The target was a DUF4773 domain-containing protein from Bdelloidea, possibly a single domain of it: MFYSLFFLITLSIATDLSYGMKPNWPGSYNVTPLCNQEMCCCLSGEVQVKEVAYFFMTISGKLAGQCNGLSTFFLPAMKPSTYSTKLPIVGVINLSEDSSTVTVESPIGTQCNGRAIRQ

The starting binder was an antibody Fv, numbered sequentially along each chain: VH: EVQLLESGGGLVQPGGSLRLSCAASGFTFFNYMMSWVRQAPGKGLEWVSSIFLFGEDIYYADSVKGRFTISRDNSKNTLYLQMNSLRAEDTAVYYCARLYFSEDYPDVVLDVWGQGTTVTVSS VL: QAVLTQPASLSASPGASASLTCTLRSGISVGKKTIYWYQQKPGSPPQYLLRYKSDSDKQQGSGVPSRFSGSKDASANAGILLISGLQSEDEADYYCMILLKIAMVFGGGTKLTVL

Backbone model:
Amino acid sequence: MFYSLFFLITLSIATDLSYGMKPNWPGSYNVTPLCNQEMCCCLSGEVQVKEVAYFFMTISGKLAGQCNGLSTFFLPAMKPSTYSTKLPIVGVINLSEDSSTVTVESPIGTQCNGRAIRQ
Amino acid sequence: EVQLLESGGGLVQPGGSLRLSCAASGFTFFNYMMSWVRQAPGKGLEWVSSIFLFGEDIYYADSVKGRFTISRDNSKNTLYLQMNSLRAEDTAVYYCARLYFSEDYPDVVLDVWGQGTTVTVSS
Amino acid sequence: QAVLTQPASLSASPGASASLTCTLRSGISVGKKTIYWYQQKPGSPPQYLLRYKSDSDKQQGSGVPSRFSGSKDASANAGILLISGLQSEDEADYYCMILLKIAMVFGGGTKLTVL
């Protein structure tokens, strides 16, 4: 009766893979070096993404560089159903396929791009 | 003191237009999402529309979609509702409300309301 | 089928307790929803009272007396606003609200009379 055991094994593998096919935006992320703080307003330290009321999220964290005196930010947003979203002023935000890495494509230029890695 | 003050209500014929304004004071306006909520005479509350901090995301109730346009001017601390193709069922008191999100308790709460402005749609 | 159903009116004596119910439509579980409560006195705009999802996930509005509290009755699929030690100023309309996706959906309201 090996095909019954094989079916159970394949079902378990499929369910594991299916959970990894959806974006998982909420979490804590550590900012990694990429953004030029001498020229840009950059994410710094830790970034928190919290789910709110199922369909929303909040993004908060620290800023460094040319931020007009701002050192923190708090930004409500729609929680995306895809791996990419656009936030005004910030730019295009991308989540890696495994949801481990967030990148920011700055509207100002690539020297202002950002990256953060899930803790 | 945190305040919201609506204006621009009035009497209008069916098919007409009005623009409502909501002046905000006592808080940092661009840090908050804003909403319009209406209440027909003798009826309950009905959500109309919400707008994010910089106008990047906008949502409407199905009853007003395509006819109403929410907007904001953060330099003037003012929220707007452009109402076109008005119908008798749009007759209501229109409230401007502040939508609160907290880092400590992320939540979607209408925590500050204006006094309302009355819109009457009648022949 | 209304999304939220509230009784139209409720009466209670000063000093007693009032239990205001907000019943969710079949297919929407009260256990999964945060129930928001608003008070509206005649001639005034609504005011936020509190929200309740669970005993570990709830919030009292600023300046709202502790005699106002939220709970749920899972068997009735309902949110509950409890007002203890009723005072004459508690006479008002009370609205519950939930989020359905991005839409805010209000109940029809309950007029509480304190006699």
């Amino acid at each position: 009766m090996f095909y019954s055991l094989f079916f159970l094994i394949t079902l378990s593998i499929a369910t594991d893979l299916s959970y990894g096919m959806k974006p998982n935006w909420p979490g804590s992320y550590n900012v990694t070096p990429l953004c030029n703080q001498e020229m840009c307003c950059c994410l710094s330290g830790e970034v928190q993404v919290k789910e709110v009321a199922y369909f929303f999220m909040t993004i908060s964290g620290k800023l460094a560089g040319q931020c007009n005196g701002l050192s923190t930010f708090f930004l409500p947003a729609m929680k995306p159903s895809t791996y990419s979203t656009k936030l005004p002023i910030v730019g295009v935000i991308n989540l890696s396929e495994d949801s481990s890495t967030v990148t920011v494509e700055s509207p100002i230029g690539t020297q202002c791009n950002g990256r953060a890695i899930r803790q | 003191e945190v305040q919201l003050l609506e204006s621009g209500g009035g009497l209008v014929q069916p098919g007409g237009s009005l623009r409502l304004s909501c002046a905000a004071s006592g808080f940092t306006f661009f840090n908050y999402m804003m909403s319009w909520v209406r209440q027909a005479p003798g009826k309950g509350l009905e959500w109309v529309s919400s707008i994010f901090l910089f106008g990047e995301d906008i949502y409407y109730a199905d009853s007003v979609k395509g006819r109403f346009t929410i907007s904001r001017d953060n330099s003037k601390n003012t929220l707007y509702l452009q109402m076109n193709s008005l119908r008798a069922e749009d007759t209501a008191v229109y409230y401007c409300a502040r939508l609160y999100f907290s880092e400590d308790y992320p939540d979607v709460v209408l925590d500050v309301w204006g006094q309302g402005t009355t819109v009457t749609v009648s022949s | 089928q209304a999304v939220l159903t509230q009784p139209a009116s409720l009466s209670a004596s000063p000093g007693a307790s009032a239990s205001l119910t907000c019943t969710l439509r079949s297919g929407i579980s009260v256990g999964k929803k945060t129930i928001y409560w608003y008070q509206q006195k005649p001639g005034s705009p609504p005011q936020y009272l509190l929200r309740y999802k669970s005993d570990s996930d709830k919030q009292q509005g600023s300046g709202v007396p502790s005699r106002f509290s939220g709970s749920k009755d899972a068997s009735a699929n309902a949110g509950i606003l409890l007002i203890s030690g009723l005072q004459s100023e508690d006479e008002a309309d009370y609205y519950c609200m939930i989020l359905l996706k991005i839409a805010m959906v209000f109940g029809g309201g309950t007029k509480l009379t304190v006699l």

The site lay on target strands carrying K50, V52, F55, F56, T58 and the stretch from F74 to M78, together with loop residues A53, Y54, P88 and I89. Every binding outcome below came from a prediction, and the structures were likewise computed rather than measured.

## Mutant 1

The change E56L replaced a heavy-chain CDR-H2 glutamate that rested against target P88. Computed against the starting design, it was strongly negative for binding. No reliable pose emerged to explain the loss, but a greasier side chain beside the proline was evidently not enough.

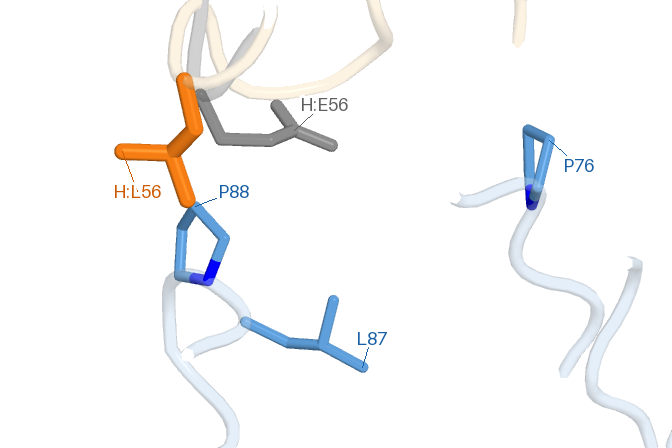
Heavy-chain E56L is laid onto the earlier pose, with the old side chain gray, the new one orange, and target P76, L87 and P88 blue. Only one of the repeated predictions is pictured each time, with dashes for its possible hydrogen bonds; the description keeps to bonds found in a majority of the models.

## Mutant 2

Heavy-chain E103V was paired with light-chain I102M. The CDR-H3 glutamate had touched target F74 and shared a backbone hydrogen bond with K50, while the CDR-L3 isoleucine had met target F56 and M78. The mutant was predicted to be a much worse binder than the running best. It could not be placed with confidence, and neither change could be blamed separately.

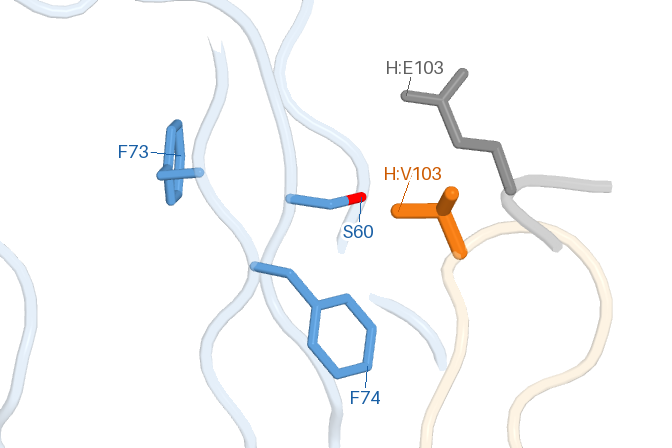
Heavy-chain E103V is shown with target S60, F73 and F74.

## Mutant 3

Light-chain K101W put tryptophan in place of a CDR-L3 lysine lying against target F55. The prediction was that, if tested, it would come out behind the running best. Its pose was uncertain, so crowding by the rigid indole was only one possible reason.

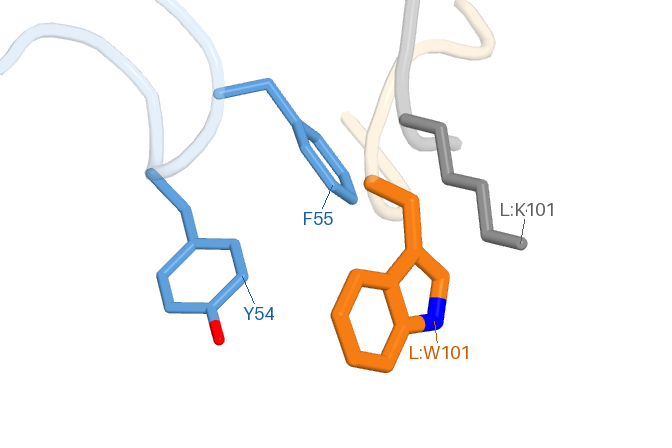
Light-chain K101W is shown with target Y54 and F55.

## Mutant 4

Heavy-chain F101L shrank a CDR-H3 residue that spanned target V52, F56, T58, F74 and P76. In modelled binding, the comparison with the running best was a tie, and the change was not kept. Leucine retained only target V52 and P76, while heavy-chain E103 gained a hydrogen bond to target S60, which may have offset the lost packing.

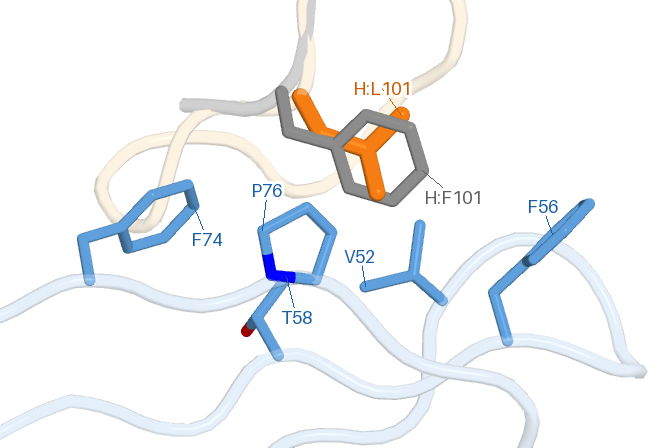
Heavy-chain F101L is shown with target V52, F56, T58, F74 and P76.

## Mutant 5

Heavy-chain E103F changed only the glutamate that contacted target K50 and F74. In the computational screen, it was predicted to weaken binding greatly. No dependable pose was obtained. An aromatic ring might have seemed a natural partner for target F74, but the result suggested that the glutamate's charge or flexibility mattered more.

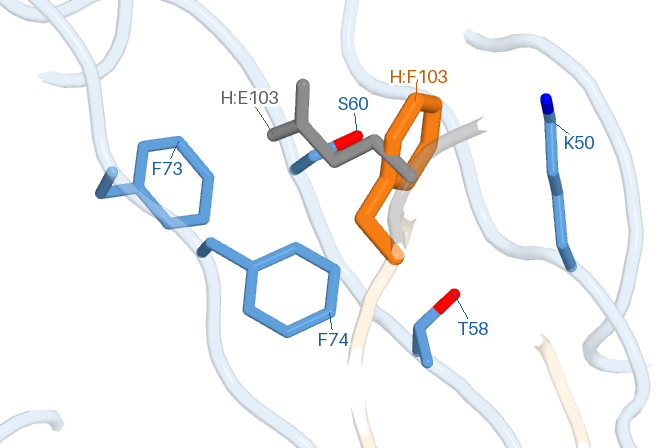
Heavy-chain E103F is shown with target K50, T58, S60, F73 and F74.

## Mutant 6

Light-chain I102P replaced the isoleucine touching target F56 and M78. The computed effect on binding was positive, and this mutant became the running best. Proline only grazed target F55, while heavy-chain V108 gained contact with target V52. Because proline restricts the backbone, the benefit may have come from the shape of CDR-L3 more than from direct packing.

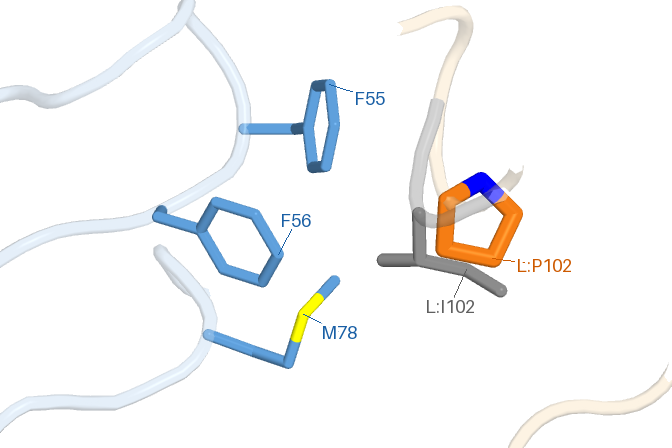
Light-chain I102P is shown with target F55, F56 and M78.

## Mutant 7

Light-chain K33Y and K101G removed two lysines, the first in CDR-L1 brushing target Y54 and the second lying against target F55. The mutant was modelled as a better binder than the running best, and both changes were carried forward.

The tyrosine found no stable target contact, and the glycine only skimmed target F55 and F56. Light-chain K32 now packed against target Y54, while heavy-chain V108 lost target F56. Shedding charge or bulk may have let the light-chain loops settle, although neither change was isolated.

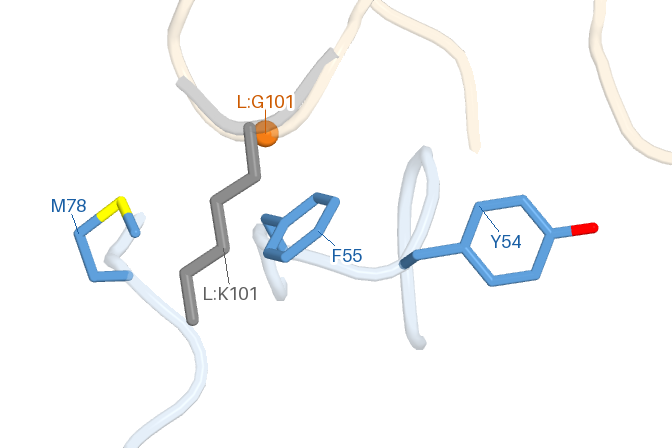
Light-chain K101G is shown with target Y54, F55 and M78.

## Mutant 8

Heavy-chain L53I and Y59D altered CDR-H2 residues that touched target P76 and M78, respectively. The pair was expected to fall behind the running best in a binding test. Isoleucine reached target L75 as well as P76, and heavy-chain E103 regained its backbone hydrogen bond with target K50. However, the new aspartate made no lasting contact, and heavy-chain D57 also lost target M78. Trading a ring for a charge near that methionine was a plausible, unproven cause.

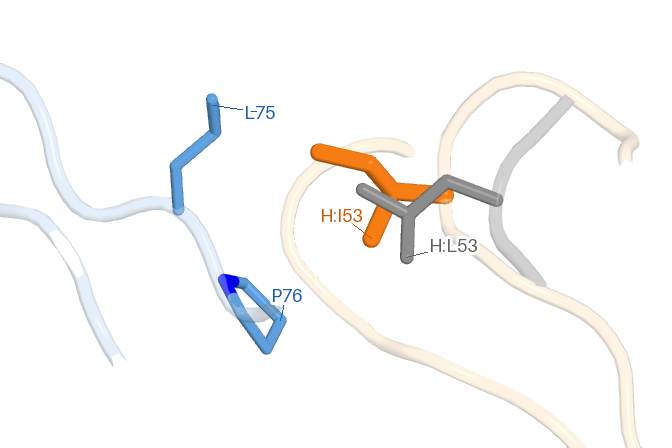
Heavy-chain L53I is shown with target L75 and P76.

## Mutant 9

Heavy-chain F52M changed a CDR-H2 ring contacting target F56, A77 and M78, and light-chain L99I changed a CDR-L3 leucine against target A53. Predicted binding gave a large advantage to the mutant, which became the running best.

Methionine kept target F56 and A77, and isoleucine kept target A53. Light-chain Y33 now met target Y54, while heavy-chain positions 52 and 59 both released target M78. The flexible methionine or the differently branched isoleucine may have let the Fv seat better, but the credit belonged to the pair.

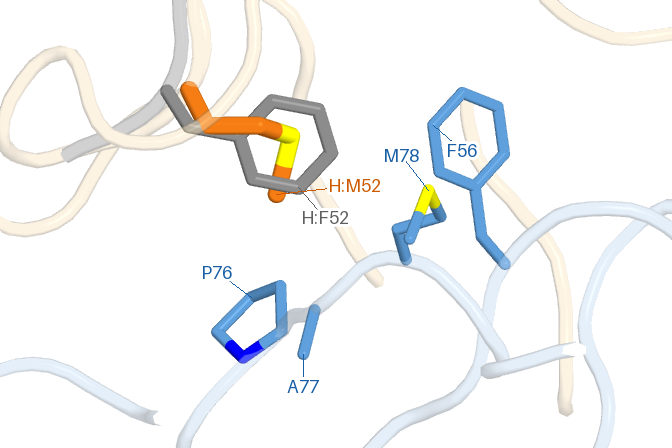
Heavy-chain F52M is shown with target F56, P76, A77 and M78.

## Mutant 10

Light-chain I99F and G101K enlarged the isoleucine on target A53 and the glycine near target F55 and F56. Together they were predicted to weaken binding. Phenylalanine reached target A53, F55 and F56, and lysine met F55. Elsewhere, heavy-chain M52 lost target F56, heavy-chain Y59 moved from target F55 to M78, and light-chain Y33 lost target Y54. The added bulk seemed to win contacts by displacing other binder residues.

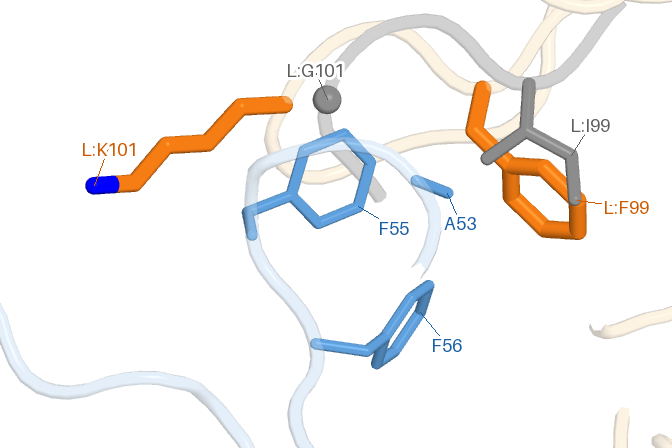
Light-chain I99F and G101K are shown with target A53, F55 and F56.

## Mutant 11

Heavy-chain M52F restored the ring where methionine touched target F56 and A77, and heavy-chain P106Y replaced a CDR-H3 proline that grazed target K50, E51 and V52. Computed against the running best, the outcome was negative for binding. Phenylalanine added target M78, and tyrosine leaned on target K50. This fitted a preference for methionine, though losing the proline's backbone constraint could equally have been responsible.

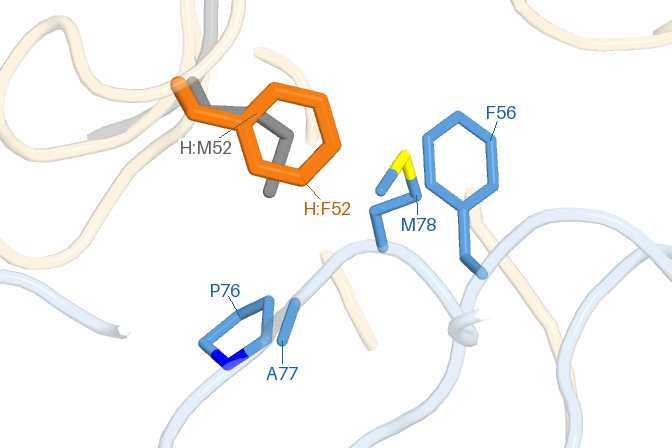
Heavy-chain M52F is shown with target F56, P76, A77 and M78.

## Mutant 12

Heavy-chain V108I added one carbon to a CDR-H3 valine resting on target V52. The mutant was predicted to bind about as well as the running best and was not retained. Isoleucine touched both target V52 and F56, suggesting that there was room for it but little to gain.

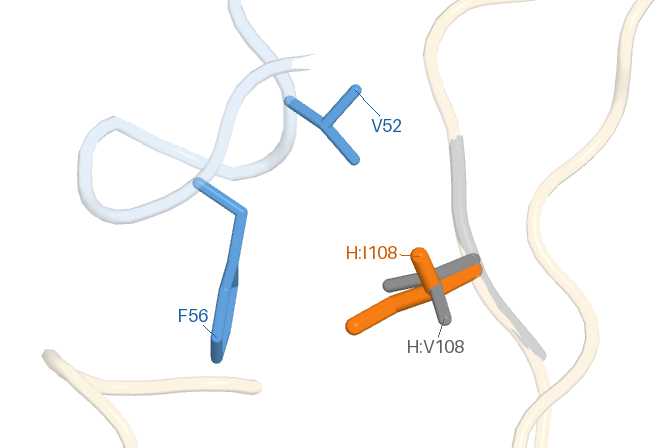
Heavy-chain V108I is shown with target V52 and F56.

## Mutant 13

Heavy-chain L53W and E103W placed tryptophans at positions touching target P76 and F74, respectively. If tested, this mutant was expected to finish far behind the running best. Both contacts persisted and W53 added target A77, but heavy-chain M52 lost target F56 and A77 and, along with heavy-chain Y59, picked up target M78. Crowding in CDR-H2, loss of the glutamate or both could have accounted for the drop.

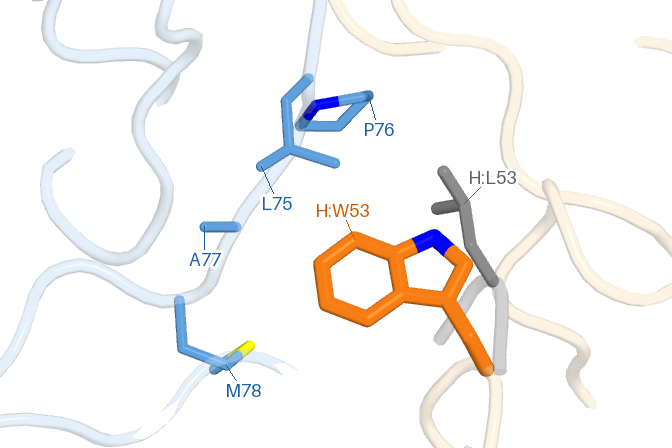
Heavy-chain L53W is shown with target L75, P76, A77 and M78.

## Mutant 14

Heavy-chain F101I replaced the ring spanning target V52, F56, T58, F74 and P76, and heavy-chain E103L replaced the glutamate on target F74. The modelled binding advantage went to the running best by a wide margin. Isoleucine held only target F56 and P76, and leucine stayed on F74. Heavy-chain M52 and Y59 gained target M78, and heavy-chain V108 gained target F56. Since F101L had been tolerated earlier, the missing glutamate was the likelier cause, although β-branched isoleucine need not behave like leucine.

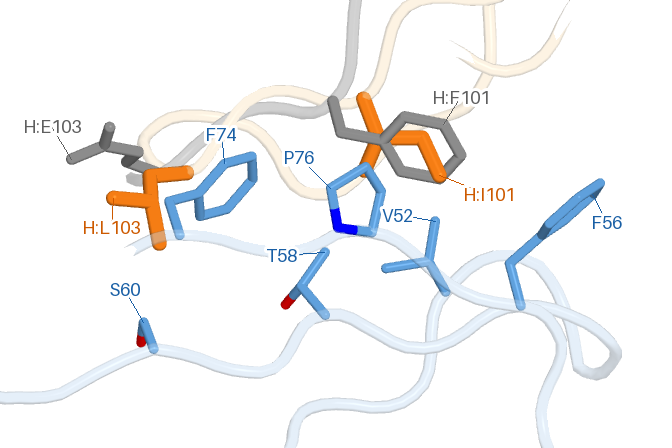
Heavy-chain F101I and E103L are shown with target V52, F56, T58, S60, F74 and P76.

## Mutant 15

Heavy-chain E103W was combined with light-chain P102M, changing residues that lay against target F74 and F55, respectively. The screen predicted a severe weakening of binding. No trustworthy pose was available, but the result agreed with the earlier single changes that favored glutamate and proline at these positions.

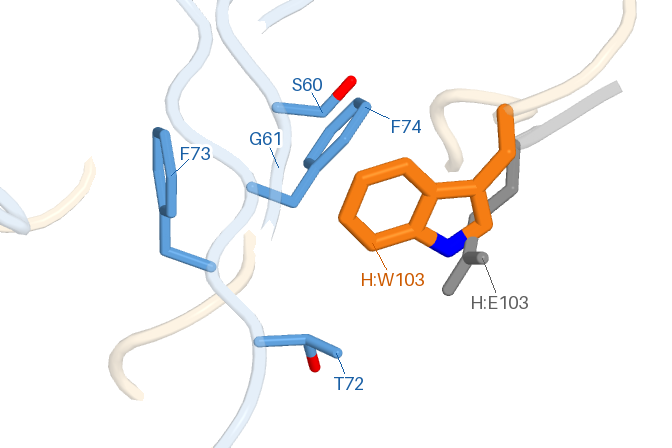
Heavy-chain E103W is shown with target S60, G61, T72, F73 and F74.

## Mutant 16

Heavy-chain F54T removed a CDR-H2 ring from target P88 and I89, and light-chain Y33R removed another ring from target Y54. The computed result was strongly negative for binding. Threonine kept only target P88, and arginine had no steady partner. Heavy-chain M52 and E56 lost target A77 and P88, respectively. New contacts from heavy-chain F30 to target I89, and from heavy-chain M33 to target P76 and A77, apparently did not make up for the lost aromatic packing, though the two changes could not be separated.

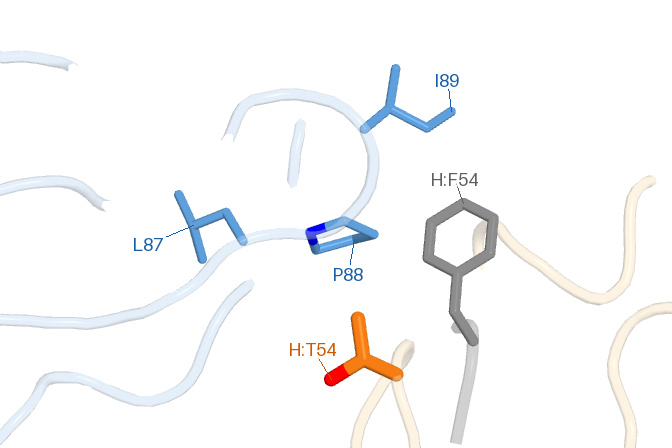
Heavy-chain F54T is shown with target L87, P88 and I89.

## The resulting design

The overall best was mutant 9: VH: EVQLLESGGGLVQPGGSLRLSCAASGFTFFNYMMSWVRQAPGKGLEWVSSIMLFGEDIYYADSVKGRFTISRDNSKNTLYLQMNSLRAEDTAVYYCARLYFSEDYPDVVLDVWGQGTTVTVSS VL: QAVLTQPASLSASPGASASLTCTLRSGISVGKYTIYWYQQKPGSPPQYLLRYKSDSDKQQGSGVPSRFSGSKDASANAGILLISGLQSEDEADYYCMIILGPAMVFGGGTKLTVL

It carried heavy-chain F52M and light-chain K33Y, L99I, K101G and I102P. It was predicted to bind far better than the starting design, and its interface was modelled with confidence.

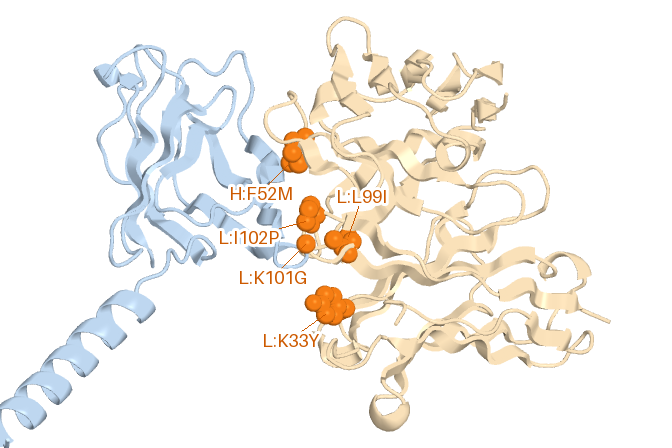
The whole final complex is shown with the target pale blue, the binder pale orange and the side chains that differ from the start as orange spheres.

The predictions favored a largely hydrophobic cover for the target strands. Heavy-chain F101 spanned the patch around target V52, F56, F74 and P76, although leucine was tolerated there in the starting design. Moderately sized aliphatic side chains supported it: heavy-chain M52 on target F56 and A77, heavy-chain L53 on target P76, and valine or isoleucine at heavy-chain 108 on target V52. Aromatic rings appeared to suit the target loops, with heavy-chain F54 on P88 and I89 and light-chain Y33 on Y54, which also shared a backbone hydrogen bond with light-chain K32. Near target A53 and F55, the favored light-chain loop was compact, with I99, G101 and P102, of which only the proline was tested alone.

The predictions also favored keeping heavy-chain E56 and E103, since every mutant with a hydrophobic replacement at either fared far worse; polar alternatives were not tried. Mutants with large rings at light-chain 99 or 101, or at heavy-chain 53 or 106, were disfavored too, mostly in paired changes. Extra bulk that reached more of the target did not by itself improve predicted binding.